The difficulty with this site on the gliding motility lipoprotein GldH, from Bacteroidota, is that its exposed aromatic and aliphatic side chains lie among charged ones. A binder has to cover the greasy patches of strands and loops without stripping water from a charge it cannot pair.

The target sequence: MKKIFLFTMIALFFAGCAKKGNVYEEYYSFDNGLWERFQKLDFEIPVEKPGKLYDIIMVLEYDVNFPEDKIPFHIIMEMPNGEERIKEYHPRIRSHKGSIYGKIEDGKATQEVVLRTKHSFQEEGTAKINIECFYPKYTIKGIYSVGIVMRRSEKE

The starting design, a 63-residue minibinder: MSPEEREKFEEEAVMAMLYMRLPFKYFMIFLKRRYGRNGPFDYKAERERFERFMKELEKEIFG

The predicted pose of the binder on its target:
Amino acid sequence: MKKIFLFTMIALFFAGCAKKGNVYEEYYSFDNGLWERFQKLDFEIPVEKPGKLYDIIMVLEYDVNFPEDKIPFHIIMEMPNGEERIKEYHPRIRSHKGSIYGKIEDGKATQEVVLRTKHSFQEEGTAKINIECFYPKYTIKGIYSVGIVMRRSEKE
Amino acid sequence: MSPEEREKFEEEAVMAMLYMRLPFKYFMIFLKRRYGRNGPFDYKAERERFERFMKELEKEIFG
């Protein structure tokens, strides 16, 4: 698990080279789609230009046969000034008719879940996001990765 | 314990532990908002203590 975390962290520090205004991008990947219960997903977003508007997006990669139509998340976001808030997100991954919402490739689906749009930070520093999955399995099977992308939202 | 009973026990334990974390998180947020970052509480130490307790509980329940 630590090896996967380390590789993920290294890849995400290329935020300065991202297209589409991406200024941050970090993923946790789970070997064989096995997310060990109580592994905390923590993201540290450097905020260098607080006056600009950003979109903050959770990116999910999951098995098209994941047994639930929604994945329950509790997300804590801490602003650079230390203010924290908890919010529940229950993204639907499968429609009532059974269609997968994510973009499917090789039995896996990738889906973006918007957490914040046109968000402006009050000061520079580090914003922190913690993600927990409120699914009642000790090891969660069928989620391959969970990531956070932050990008500039000045277009459209 | 049958495999089915064990699975149900584990599911209940997972949810109980997840729900134990919520009041702690809200209480820490409340204290920080009420007393500020430099208030009378060492927020980092309290979070670390809580995490150690939860880790020990996880070991007791799941190995």

Every structure here is predicted, and every outcome comes from comparing computed interfaces, not from measurement.

The binder's first helix lays Val14, Met15, Met17, Leu18 and Leu22 over a target surface that includes Phe38, His74, Phe134 and Pro136, then continues past target Ile86 toward Glu78 and Glu84. A loop leads into the second helix, which reaches target Lys40, Phe38 and Tyr138. Each mutant is built on, and compared with, the best design so far, which I call the parent sequence. Replacements are always in the binder.

The first mutant is Glu11Asp/Arg37Asn/Glu58Lys. Glu11 forms a salt bridge with target Lys137, the binder's loop residue Arg37 hydrogen-bonds to the backbone of target Asn81, and Glu58 lies against target Phe38 and hydrogen-bonds to Tyr138. The calculation strongly disfavors the combination. It yields no reliable binding arrangement, so the loss cannot be traced to one contact.

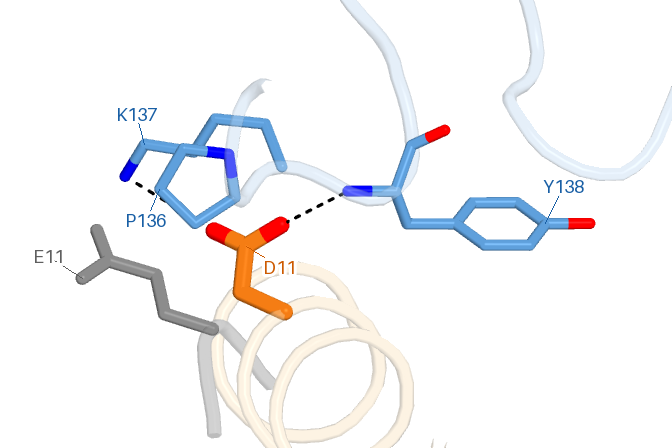
Glu11Asp beside target Pro136, Lys137 and Tyr138, with the old side chain gray, the new one orange and target residues blue. The close-ups each come from a single predicted structure, whose polar contacts are dashed; some don't hold up in repeat predictions, and the text doesn't count them.

Arg21Glu/Arg37Asn/Glu58Lys repeats two of those replacements and reverses the charge of Arg21, which pairs with target Glu132 but also sits near target Lys40. This mutant is disfavored, and its placement is uncertain. A glutamate facing Glu132 is one plausible liability.

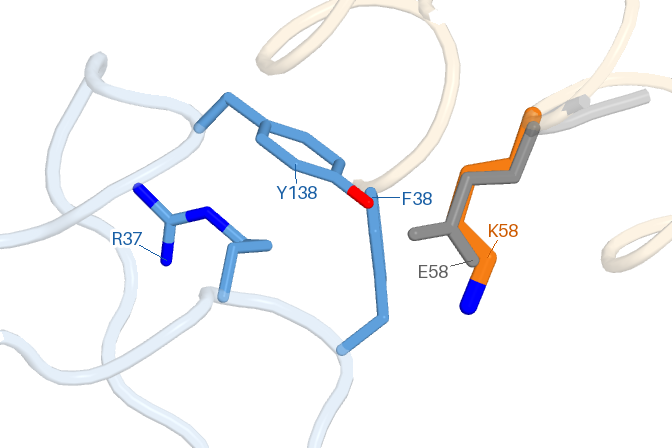
Glu58Lys with target Arg37, Phe38 and Tyr138.

In Ile29Leu/Glu58Gln, the isoleucine resting on target Glu84 and Ile86 changes its branching, and the glutamate by target Tyr138 loses its charge. The pair is heavily disfavored. With no dependable model of the complex, the contacts cannot explain why such modest changes cost so much.

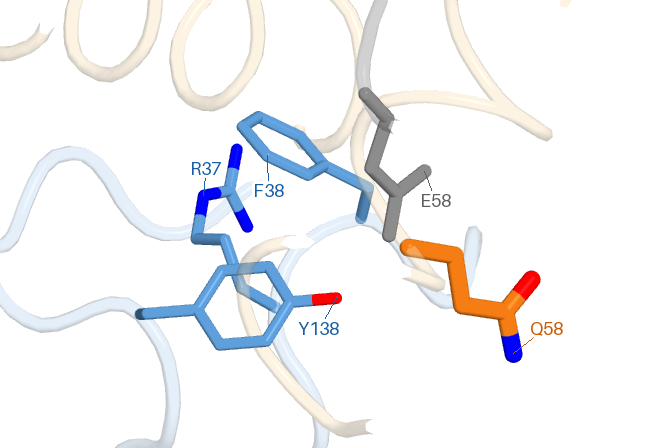
Glu58Gln laid onto the parent's pose, near target Arg37, Phe38 and Tyr138.

Leu18Lys/Leu22Tyr/Ile29Arg alters three hydrophobic contacts of the first helix: Leu18 with target Arg37, Phe38 and Phe134, Leu22 with target His74 and Phe134, and Ile29 with target Ile86. The calculation disfavors it by a wide margin and settles on no clear complex. Putting two charges where nonpolar side chains were packed probably carries a steep desolvation cost.

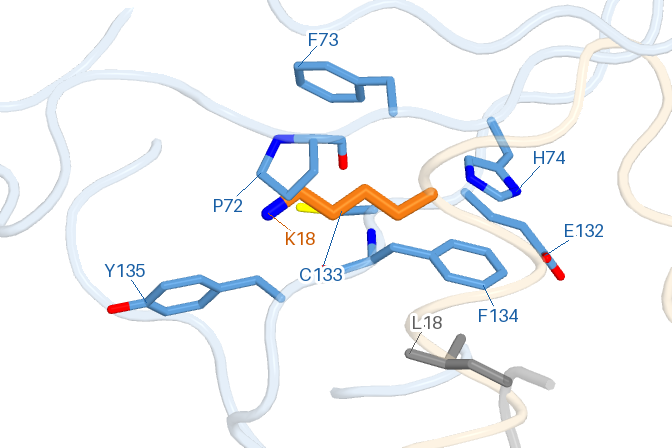
Leu18Lys superimposed on the parent's pose, with target residues including His74, Glu132 and Phe134.

Next is Pro3Glu/Arg47Glu. Pro3 has no lasting contact with the target, while Arg47, on the second helix, pairs with target Glu84. The calculation is essentially indifferent, and the parent sequence stays. Neither glutamate engages the target, and binder Lys32 loses its links to target Glu78 and Gly82. These polar contacts appear dispensable, perhaps because water substitutes readily for them.

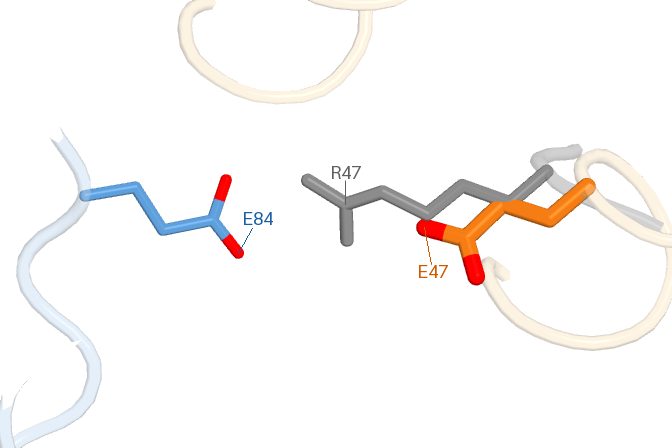
Arg47Glu and target Glu84.

Glu11Leu/Tyr26Trp replaces the acid paired with target Lys137 and the ring lying on target Ile86. It comes out strongly disfavored, without a trustworthy docking. The missing charge partner or the bulkier indole could be responsible.

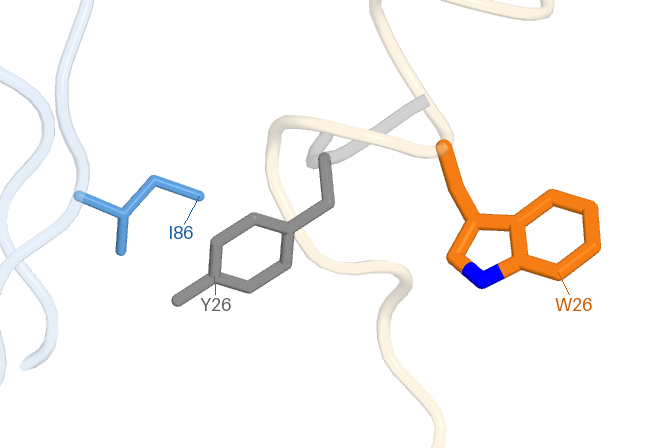
Tyr26Trp overlaid on the parent's pose, next to target Ile86.

Leu18Phe/Lys25Tyr/Lys32Glu changes the leucine over target Phe134 and two lysines. Lys25 lies across target Ile76 and Ile86 and pairs with Glu132, while Lys32 pairs with target Glu78 and Glu84. The calculation disfavors this mutant and leaves its position unresolved. Glu32 would face two acids, although crowding by the new rings may matter too.

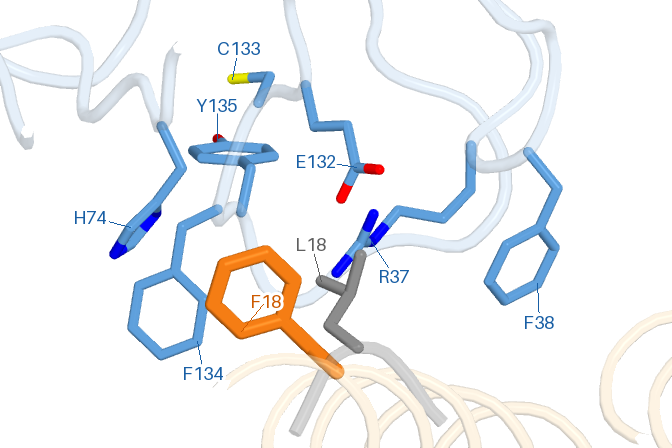
Leu18Phe among target Phe38, His74, Glu132 and Phe134.

Arg21Ala/Arg37Asn/Glu46Met removes the arginine between target Lys40 and Glu132, shortens the loop residue at target Asn81, and replaces a second-helix glutamate with no steady partner. This mutant is favored and becomes the parent sequence. Asn37 hydrogen-bonds to the backbone of target Pro80 and Asn81, while Ala21 and Met46 make no persistent contact. Relief of repulsion from Lys40 may outweigh the lost salt bridge, but no replacement is isolated here.

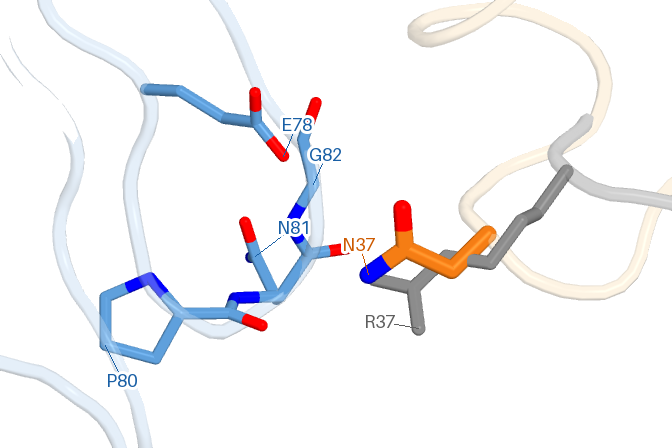
Binder Arg37Asn with target Glu78, Pro80, Asn81 and Gly82.

On that background comes Glu11Asp/Ala21Glu/Glu58Lys, affecting the partners of target Lys137 and Tyr138 and the noncontacting alanine. The result is disfavored. Asp11 keeps the salt bridge, Lys58 touches target Phe38 but not Tyr138, and Glu21 ends up close to target Glu132. Repulsion between those two acids is a reasonable suspect.

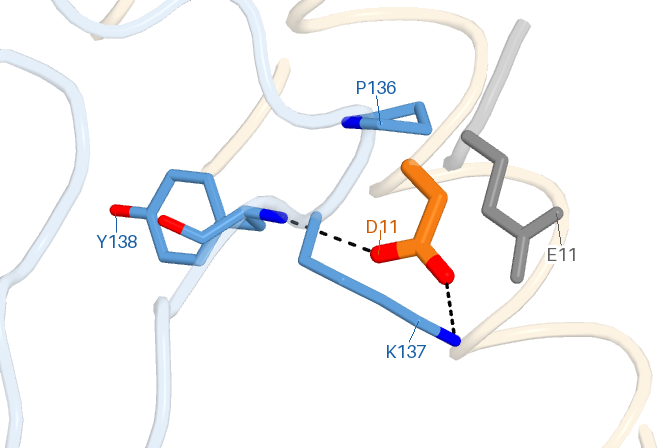
Glu11Asp against target Pro136, Lys137 and Tyr138.

Leu22Val/Glu51Met shortens the leucine on target His74 and Phe134 and replaces the second-helix acid paired with target Lys40. The calculation disfavors it sharply, giving no credible bound arrangement. Valine has less reach than leucine and suits a helix less well, and losing the salt bridge may add to that.

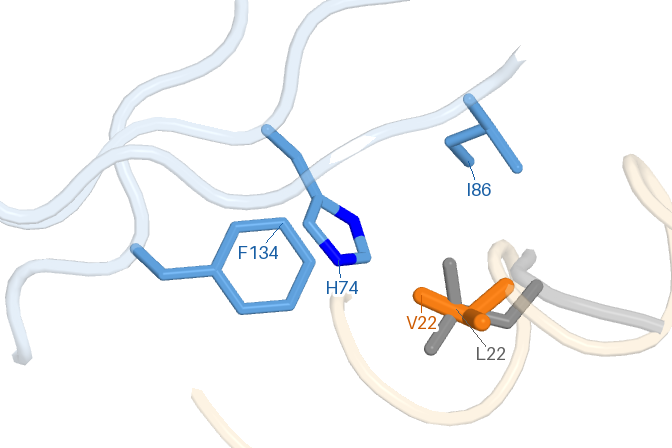
Leu22Val with target His74, Ile86 and Phe134.

In Val14Ile/Tyr19Arg/Lys25Arg, the old valine nestles against target Arg37 and the Pro136 to Tyr138 loop, the tyrosine touches target Phe134, and the lysine meets target Ile76 and Glu132. This set is disfavored. Ile14 keeps the same neighbors, Arg19 lets go of Phe134, and Arg25 retains the salt bridge but approaches target Lys40. That may reintroduce the kind of repulsion Arg21 had.

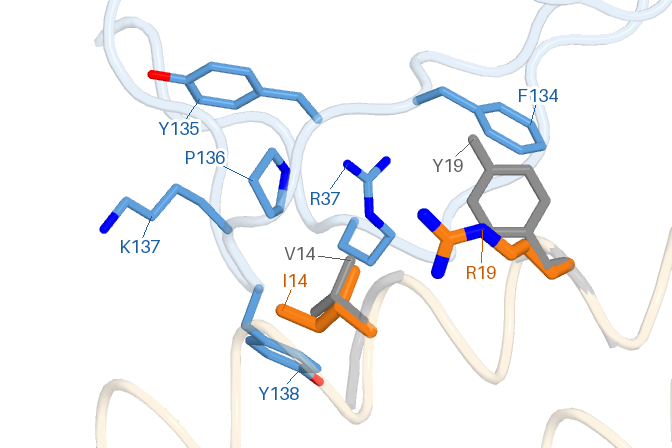
Val14Ile and Tyr19Arg beside target Arg37 and the stretch from Phe134 to Tyr138.

Leu18Ile/Leu22Phe reshapes both leucines on target Phe134, with Leu18 also touching target Glu132 in this parent and Leu22 touching His74. It is strongly disfavored, and the binder cannot be placed with confidence. Both new residues are hydrophobic, which suggests that this patch is selective about shape.

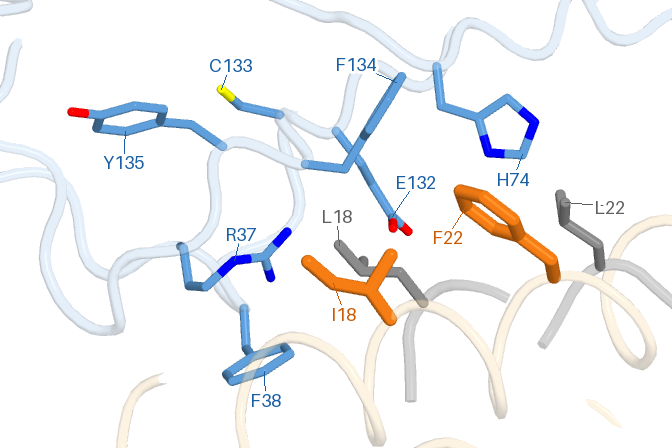
Leu18Ile and Leu22Phe with target Phe38, His74, Glu132 and Phe134.

Glu11Asp/Pro23Ala/Glu58Lys revisits the partners of target Lys137 and Tyr138, along with a first-helix proline that has no stable target contact. The calculation favors it, making it the new parent sequence. Asp11 holds the salt bridge, Lys58 lies on target Phe38 and Tyr138, and Ala23 stays out of the interface. Binder Val14 and Leu18 gain target Phe38, Leu22 gains target Ile86, and Lys25 gives up target Glu132.

Removing a proline may let the helix settle more regularly. Asp11 and Lys58 also occur together in two disfavored mutants, so their company evidently matters, and their own contribution is unknown.

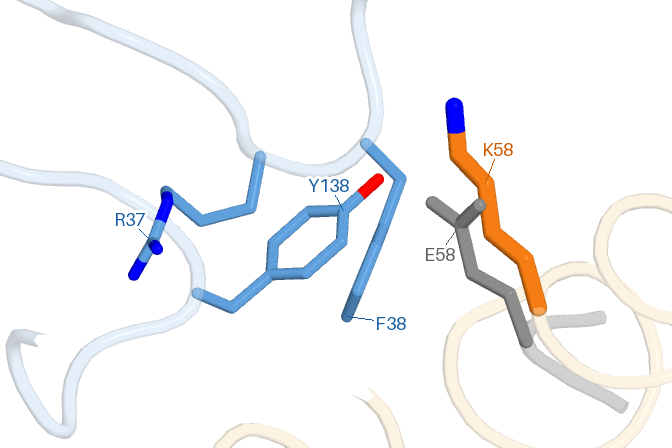
Glu58Lys alongside target Arg37, Phe38 and Tyr138.

Ala21Glu/Lys25Ala/Tyr26Lys changes the noncontacting alanine, the lysine that now touches target Ile76 and hydrogen-bonds to Asn130, and the tyrosine on target Ile86. This one is disfavored. Glu21 again sits near target Glu132, Ala25 only grazes Ile76, and Lys26 finds no steady partner. Both the repulsion and the lost ring contact could contribute.

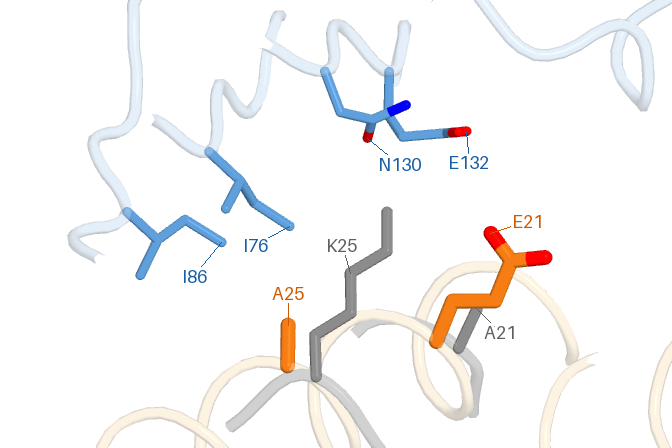
Lys25Ala and Ala21Glu with target Ile76, Ile86, Asn130 and Glu132.

Tyr19Lys/Lys25Ala combines the same truncation by target Ile76 with replacement of the tyrosine on target Phe134. The pair is favored by the calculation, and both enter the parent sequence. Lys19 merely brushes Phe134, and Ala25 hardly reaches target Ile76 and Ile86. Farther along, binder Ile29, Lys32 and Asn37 gain packing against target Arg85, Glu84 and Gly82, respectively. Less bulk may let that end of the helix sit closer, though the two replacements cannot be separated.

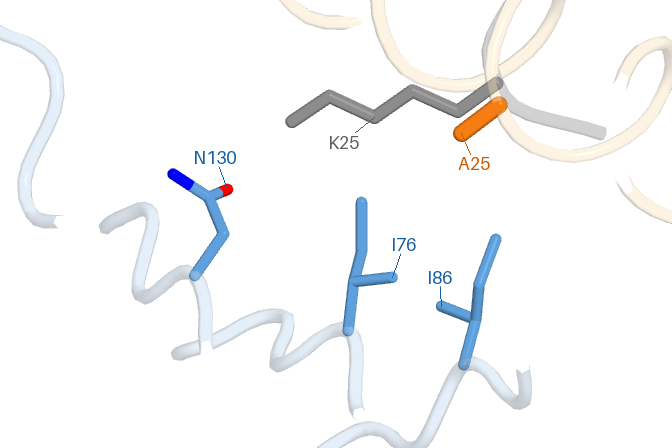
Lys25Ala near target Ile76, Ile86 and Asn130.

Glu7Arg/Leu18Ile/Ala25Glu replaces an acid paired with target Lys137, the leucine on target Phe38, Glu132 and Phe134, and the alanine by target Ile76. The calculation disfavors the trio. Arg7 loses the salt bridge and Glu25 comes near target Glu84, while Ile18 keeps the leucine's partners. The charge changes offer the more visible explanation, but a cost from isoleucine remains possible.

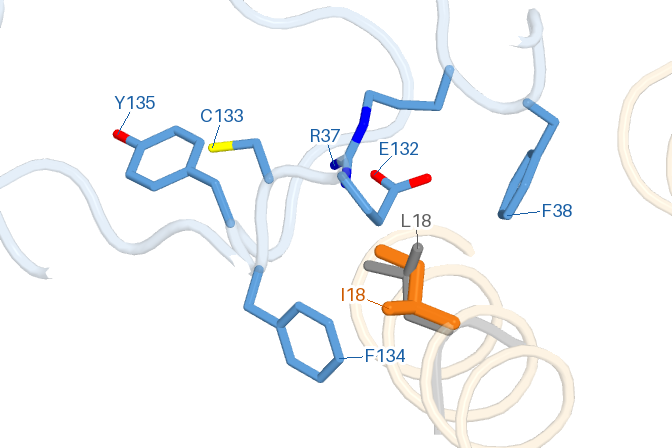
Leu18Ile with target Phe38, Glu132 and Phe134.

Asp11Thr/Val14Leu/Leu22Glu changes the aspartate paired with target Lys137, the valine against target Phe38, Lys137 and Tyr138, and the leucine on target His74, Ile86 and Phe134. It is disfavored by a large margin. Thr11 has no salt bridge, and Leu14 trades target Tyr138 for target Arg37. Glu22 hydrogen-bonds to His74 but lies against Phe134 and near target Glu88, and that bond probably cannot repay placing a charge there.

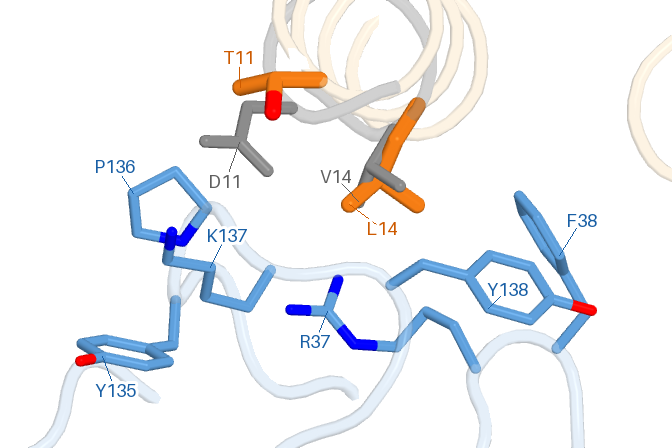
Val14Leu and Asp11Thr with target Arg37, Phe38, Pro136, Lys137 and Tyr138.

The best design overall is therefore the one produced by Tyr19Lys/Lys25Ala. Relative to the start it carries Glu11Asp/Tyr19Lys/Arg21Ala/Pro23Ala/Lys25Ala/Arg37Asn/Glu46Met/Glu58Lys. The calculation strongly favors it over the starting design and predicts its interface with confidence.

Its sequence: MSPEEREKFEDEAVMAMLKMALAFAYFMIFLKRRYGNNGPFDYKAMRERFERFMKELKKEIFG

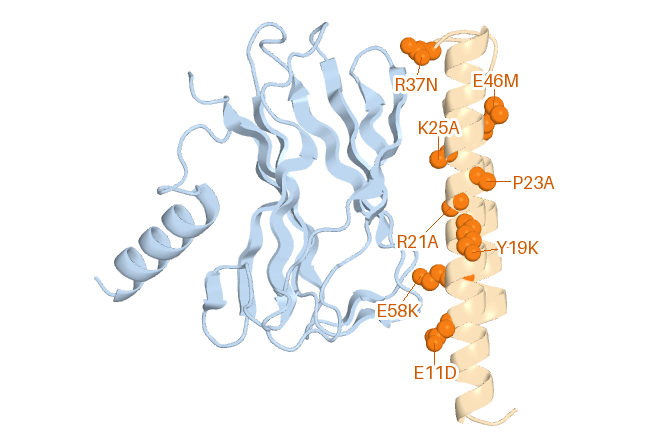
The whole final complex, with the target pale blue, the binder pale orange and side chains that differ from the start as orange spheres.

For this target, the predictions favor a hydrophobic helical face made of binder Val14, Met15, Met17, Leu18 and Leu22 over the target's Phe38 and Phe134 region, extended by binder Tyr26 and Ile29 onto target Ile86. Leucine looks safest at 18 and 22, since every mutant changing either is disfavored, though always with other replacements present. On the binder's second helix, Met54, Lys58 and Phe62 cover target Phe38, and the latter two also reach Tyr138.

Around that core, the favored designs keep acids at binder positions 7 and 11 for target Lys137, Glu51 for target Lys40, Lys32 for target Glu78 and Glu84, and Asn37 for the backbone of target Asn81. The best has alanine at 21, 23 and 25, so predicted binding can improve even as salt bridges disappear. The predictions argue against charge or altered shape at binder positions 18 and 22, against acids at 21 or 25 beside the target's glutamates, and against arginines that reach toward target Lys40.